# Mutating a minibinder against an ABM domain-containing protein

The target was an ABM domain-containing protein from the Terrabacteria group.

Target sequence: MNVMMVRAKVKPESASEAEAATRRMFSALNEARPVGVHYASCKLADGVTFVALVALEDPANNPLPSIPEWVAFQESLEAWRAAPPAFEQLTVVGSYGFF

Starting minibinder: SDKEEIKELLKKLLKMLKDPETDKEAIKDLMREIIEKAKKAEYFKKRTWLFGPMKIFFENVISEENIDYDSAIRFVSNLLNFLEKH

The predicted pose of the binder on its target:
């Protein structure tokens, strides 16, 4: 299981729009039910920082780019972010009810 | 365009990965070149969700003594397919 953490800070004026778009993208993911990925997005208490975990069963095969709503969300996030996002590969030291 | 330059380098990388005569250090050198050029390319600067995972994947390959060729071929093939469509 390959797990990546993505941290993205959005402009304060875009935060509400970014959250709404996140909810729509996850609605599309829950309809499509892509195989081989586990994905969660959370917002920090500051209201503007989103932290996501993306786990791939095969690190060479990410199914998300084949989902149009996910691609559209990523392209919209370009306009909303206040800074370049941070990507970190994680080592799973334990998991329960998540992946 | 900068997207097309990166696509051509990825196609070269794919050919090298599929060629049993290609030196693995040459493969890693090309991966380093792709990271550096993609970092500067406007297409990838606007799509950090594409650049970040590619950089991490290539860095992991570079850091290992041996290459998992099947995994690298799948990754590069999937990336090229995406770039052809988007």
């Amino acid at each position: 299981m390959n797990v990546m953490m993505v941290r993205a800070k959005v402009k304060p004026e875009s935060a509400s729009e970014a959250e709404a778009a996140t909810r729509r993208m996850f609605s599309a993911l829950n309809e499509a039910r892509p195989v081989g990925v586990h994905y969660a997005s959370c917002k920090l208490a500051d209201g503007v920082t989103f932290v996501a975990l993306v786990a791939l069963e095969d690190p060479a095969n990410n199914p998300l780019p084949s989902i149009p709503e996910w691609v559209a969300f990523q392209e919209s996030l370009e306009a909303w972010r206040a800074a370049p996002p941070a990507f970190e590969q994680l080592t799973v030291v334990g998991s329960y009810g998540f992946f | 365009s900068d997207k097309e330059e990166i696509k051509e380098l990825l196609k070269k990388l794919l050919k090298m990965l599929k060629d049993p005569e290609t030196d693995k250090e040459a493969i890693k050198d090309l991966m380093r070149e792709i990271i550096e050029k993609a970092k500067k390319a406007e297409y990838f600067k606007k799509r950090t969700w594409l650049f970040g995972p590619m950089k991490i994947f290539f860095e992991n390959v570079i850091s290992e003594e041996n290459i998992d060729y099947d995994s690298a071929i799948r990754f590069v093939s999937n990336l090229l397919n995406f770039l052809e469509k988007h």

Every structure here was modeled, and every verdict on binding is a prediction from the modeled interface rather than a measurement.

## 1. Ile56Ser

Ile56, in the binder's fourth helix, packed against the target's strand residues Met4 and Gln89. Changing it to serine was predicted to impair binding, so the starting design remained the parent sequence. No reliable bound arrangement emerged. Serine was probably too small and polar to cover the surface that isoleucine had buried.

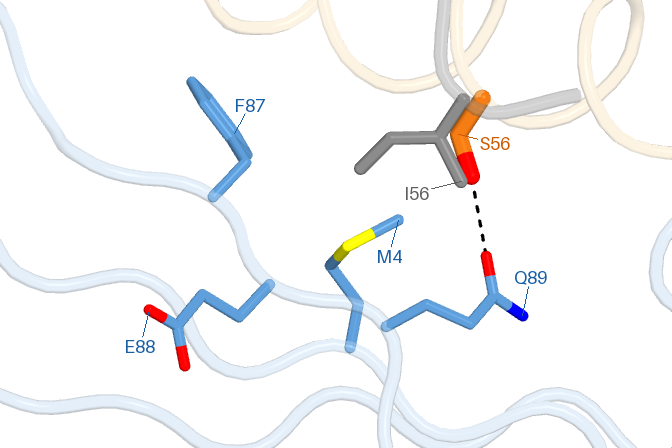
Ile56Ser near target Met4, Phe87 and Gln89, with the old side chain gray, the new one orange and target residues blue. These views use one predicted model apiece and draw its polar contacts as dashes; the text counts only contacts that most of the models share.

## 2. Trp49Tyr

In the same binder helix, Trp49 rested on the target's helical residues Trp70 and Gln74. The tyrosine candidate ranked higher and became the parent sequence. Tyr49 kept that packing and also reached target Glu75, packing against it and forming a hydrogen bond. The likely advantage was an aromatic ring tipped with a hydroxyl that could donate to the carboxylate.

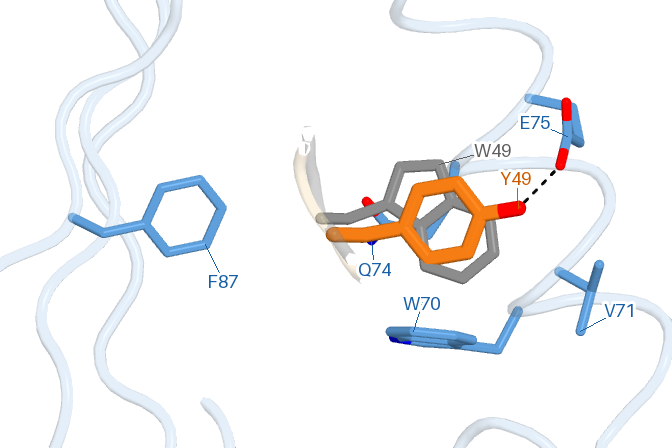
Trp49Tyr with target Trp70, Gln74 and Glu75.

## 3. Lys46Tyr

Lys46, in the binder's third helix, lay against target Glu78. Substituting tyrosine left the ranking essentially unchanged, and the mutation was not kept. The ring packed on the same glutamate, suggesting that this contact did not depend on a positive charge.

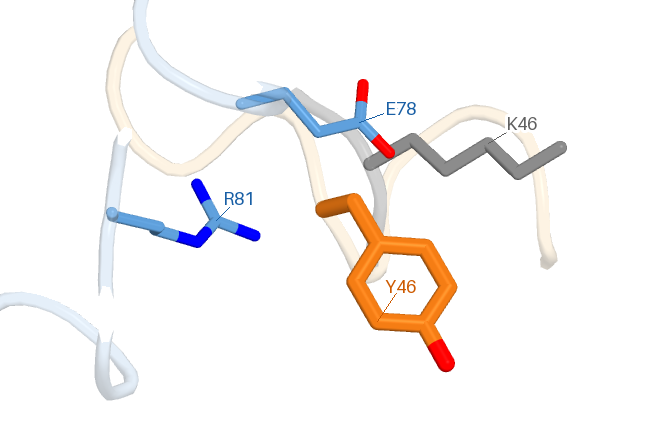
Lys46Tyr beside target Glu78 and Arg81.

## 4. Phe57Leu

From the fourth helix, binder Phe57 covered Pro59 and Ala60 in a target loop. The predicted effect of leucine was strongly negative, and phenylalanine stayed. The candidate could not be placed on the target with confidence. Leucine is hydrophobic too, but it lacks the broad, flat face that probably suited these compact loop residues.

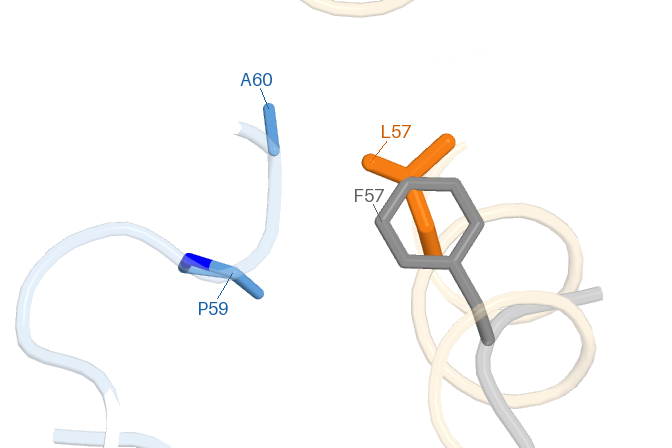
Phe57Leu next to target Pro59 and Ala60.

## 5. Arg74Met

Arg74, in the binder's fifth helix, formed a salt bridge with target Asp58 and packed on Ala60. With methionine there, the candidate ranked far lower and was discarded. Its binding mode was uncertain. Methionine offers a long, flexible chain but no charge, so losing the pairing with aspartate was the likely cost.

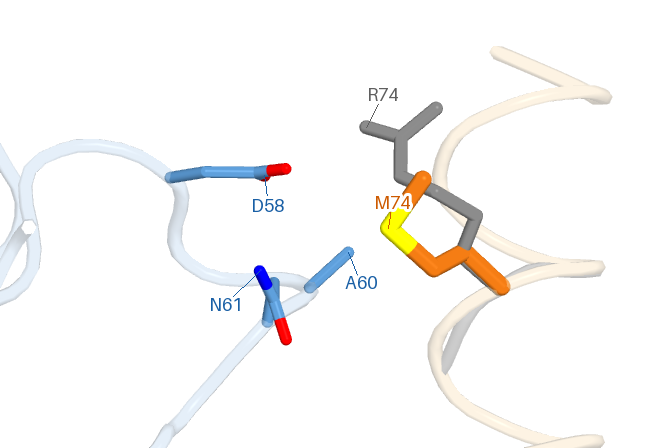
Arg74Met, laid onto the parent sequence's pose, with target Asp58, Ala60 and Asn61.

## 6. Phe75Tyr

The neighboring binder residue, Phe75, also packed on target Ala60. Tyrosine was expected to enhance affinity greatly and was carried into the parent sequence. Tyr75 touched the same alanine and made no new hydrogen bond to the target, so the contacts did not explain the size of the gain.

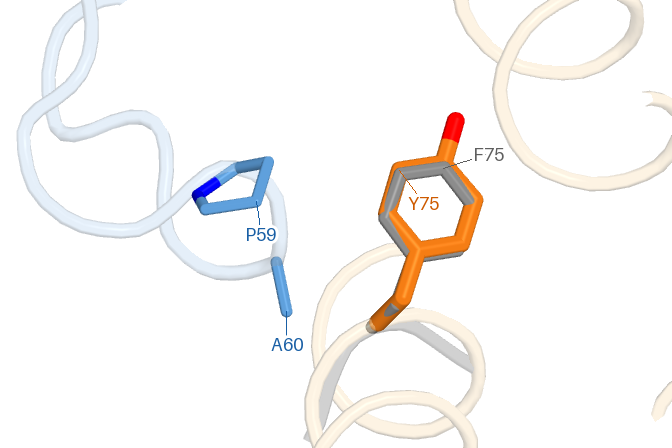
Phe75Tyr alongside target Pro59 and Ala60.

## 7. Arg47Asn

Arg47 sat in a binder loop and formed a salt bridge with target Glu75. Asparagine was predicted to impair binding severely and was rejected. Asn47 only grazed target Gln74, and binder Tyr49 lost both its hydrogen bond and its packing with Glu75. A backbone hydrogen bond gained between binder Lys45 and target Arg81 did not compensate. The long, charged arginine may have held the glutamate where the tyrosine could also use it.

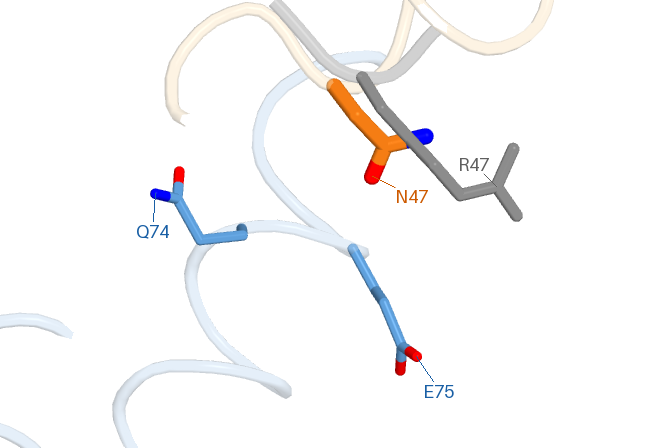
Arg47Asn facing target Gln74 and Glu75.

## 8. Asn78Tyr

In the fifth helix, binder Asn78 hydrogen-bonded to the backbone of target Ala60. The tyrosine candidate ranked much lower, leaving the parent sequence as it was. The ring packed on target Ala60 and Asn62, but the hydrogen bond disappeared, as did the hold of binder Arg47 and Tyr49 on target Glu75. Those distant losses suggested that the bulky side chain had shifted how the binder sat.

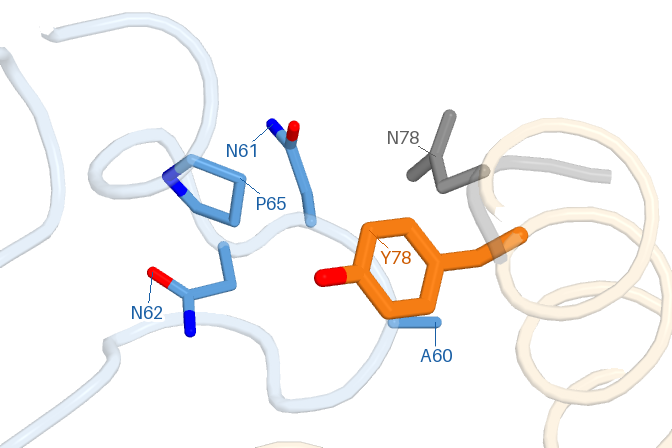
Asn78Tyr with target Ala60, Asn61, Asn62 and Pro65.

## 9. Phe57Ile

In the current parent sequence, binder Phe57 leaned on target Ala60. Isoleucine was expected to reduce affinity and was not adopted. It made only a glancing contact with target Pro59. As with leucine, a smaller aliphatic side chain seemed unable to stand in for the ring.

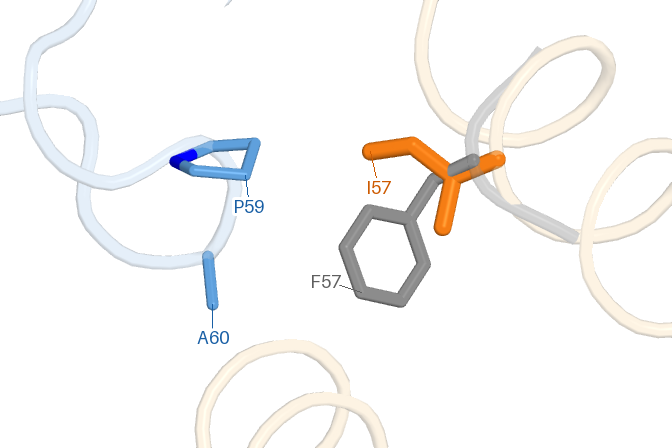
Phe57Ile near target Pro59 and Ala60.

## 10. Arg74His

Histidine replaced binder Arg74, the salt-bridge partner of target Asp58. The predicted effect was negative, so arginine was retained. His74 merely brushed target Ala60, and the bridge was gone. Histidine is shorter and mostly uncharged at neutral pH, which probably made it a poor partner for the aspartate.

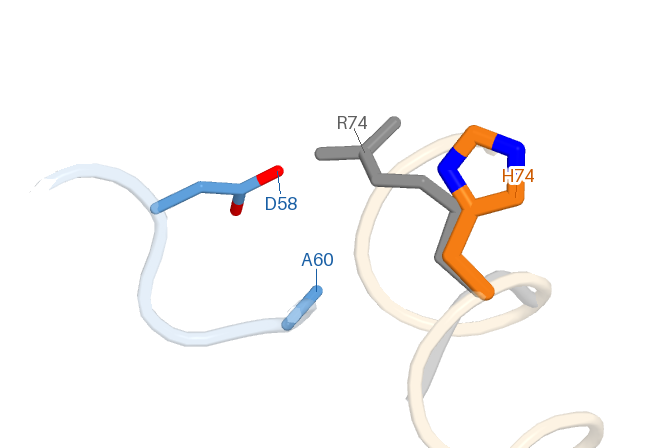
Arg74His beside target Asp58 and Ala60.

## 11. Phe57Glu

This mutation exchanged binder Phe57, packed against target Ala60, for glutamate. The candidate ranked far below the parent sequence and was dropped. The modeling found no dependable complex. Beyond removing the ring, the change put a charge against nonpolar loop residues, where shedding its surrounding water would likely be costly.

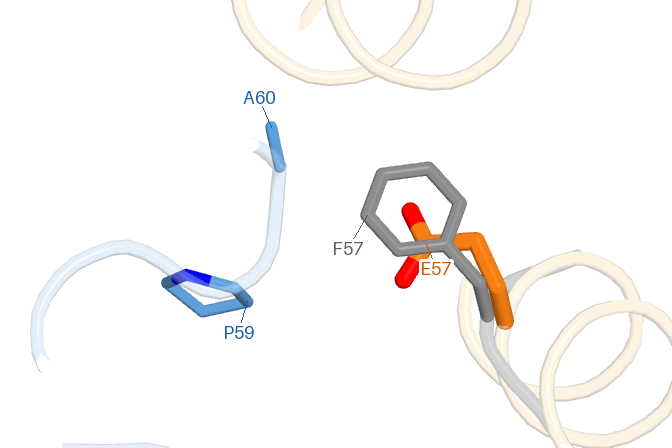
Phe57Glu with target Pro59 and Ala60.

## 12. Gly52Phe

Gly52, in the binder's fourth helix, made only faint contact with Phe87 on a target strand. Phenylalanine was predicted to improve binding, and this candidate became the parent sequence. Phe52 packed on target Phe87, although binder Pro53 lost its contact with target Met4. Covering an aromatic surface apparently outweighed that loss, and replacing glycine may also have steadied the helix.

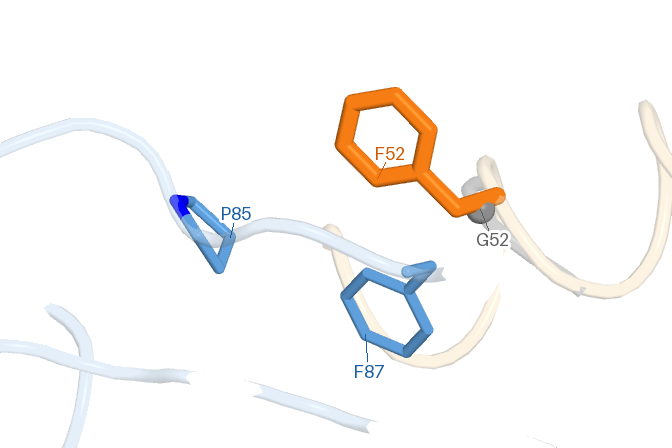
Gly52Phe near target Pro85 and Phe87.

## 13. Arg74Met

Methionine was tried again at binder position 74, now with Tyr75 and Phe52 present. The arginine still paired with target Asp58 and packed on Ala60. This candidate ranked lower, though less drastically than the earlier one, and was set aside. Met74 packed on target Ala60 and Asn61 without a salt bridge, while binder Ile56 lost contact with target Phe87. Packing alone again seemed no substitute for the charge.

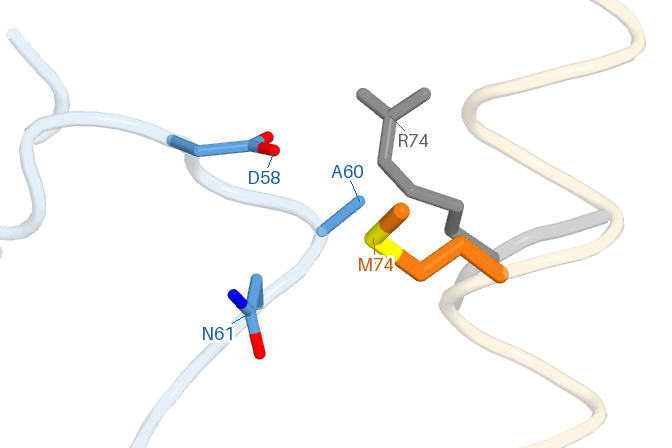
Arg74Met with target Asp58, Ala60 and Asn61.

## 14. Tyr75Glu

Binder Tyr75, which lay on target Ala60, was changed to glutamate. Predicted affinity fell sharply, and tyrosine stayed. No trustworthy docked structure resulted. Both phenylalanine and tyrosine had packed here, so the site probably called for a ring, and a negative charge near target Asp58 may have added repulsion.

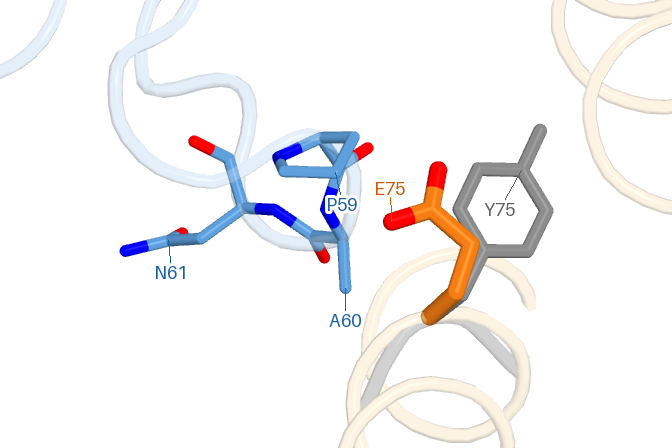
Tyr75Glu, superimposed on the parent sequence's pose, with target Pro59, Ala60 and Asn61.

## 15. Tyr49Lys

Binder Tyr49 packed on target Trp70, Gln74 and Glu75 and hydrogen-bonded to that glutamate. Lysine was predicted to impair binding and was not carried forward. Rather than pairing with Glu75, it lay along target Trp70, Phe73, Gln74 and Leu77, making a backbone hydrogen bond with Gln74.

Elsewhere, binder Arg47 and Thr48 gained packing on target Gln74 and Phe87, respectively, while binder Ile56 lost target Phe87 and binder Phe82 lost target Val71. The new contacts probably could not offset these losses and a charge placed among largely nonpolar neighbors.

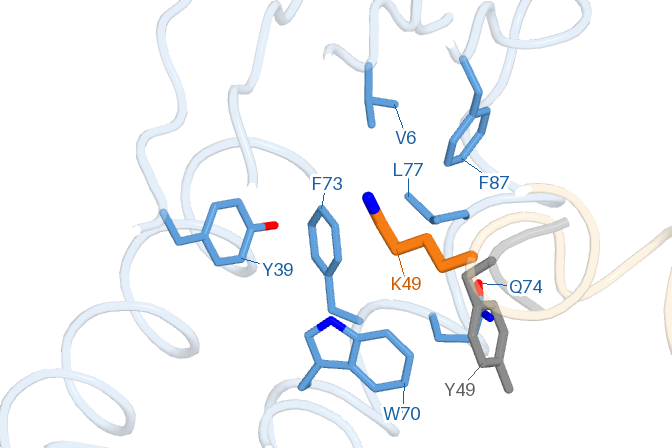
Tyr49Lys among target Trp70, Phe73, Gln74 and Leu77.

## 16. Lys46His

Binder Lys46 was now only just in contact with target Glu78. The predicted effect of histidine was neutral, and the parent sequence kept its lysine. His46 touched the glutamate just as lightly. Together with the tyrosine result, this suggested that the position contributed little.

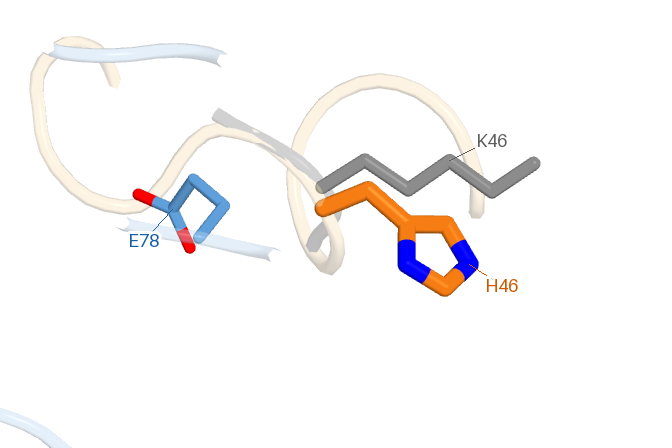
Lys46His next to target Glu78.

## What the target wants from a binder

The best design carried Trp49Tyr, Gly52Phe and Phe75Tyr. It ranked far higher than the starting design, and its interface was predicted with confidence.

Final sequence: SDKEEIKELLKKLLKMLKDPETDKEAIKDLMREIIEKAKKAEYFKKRTYLFFPMKIFFENVISEENIDYDSAIRYVSNLLNFLEKH

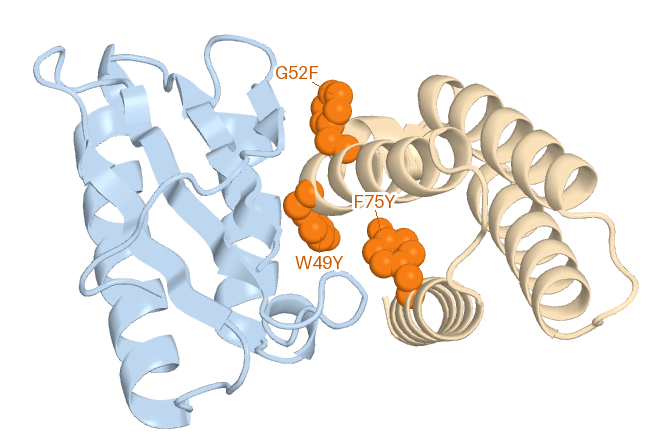
The whole final complex, with the target pale blue, the binder pale orange and side chains that differ from the start as orange spheres.

At the target loop containing Asp58, Pro59 and Ala60, the predictions favored aromatic rings at binder positions 57 and 75, with tyrosine preferred at 75. They also favored binder Arg74 for its salt bridge to target Asp58 and the compact Asn78 for its hydrogen bond to the Ala60 backbone.

Along the target's helical face, they favored binder Tyr49 packed on Trp70 and Gln74, with both Tyr49 and Arg47 engaging target Glu75. On the strands, they favored substantial hydrophobic side chains: binder Phe52 on target Phe87, and binder Ile56 across target Met4, Phe87 and Gln89.

Binder Thr48, Pro53, Asn60, Phe82 and His86 also contacted the target but were never varied, so their preferences remained unknown. Binder position 46 tolerated both replacements tried.

The predictions argued against giving up either interface arginine, shrinking the binder's side chains at 56 or 57, or crowding position 78 with a ring. They also disfavored glutamate at 57 or 75 and lysine at 49, each of which put a charge where an aromatic ring had packed.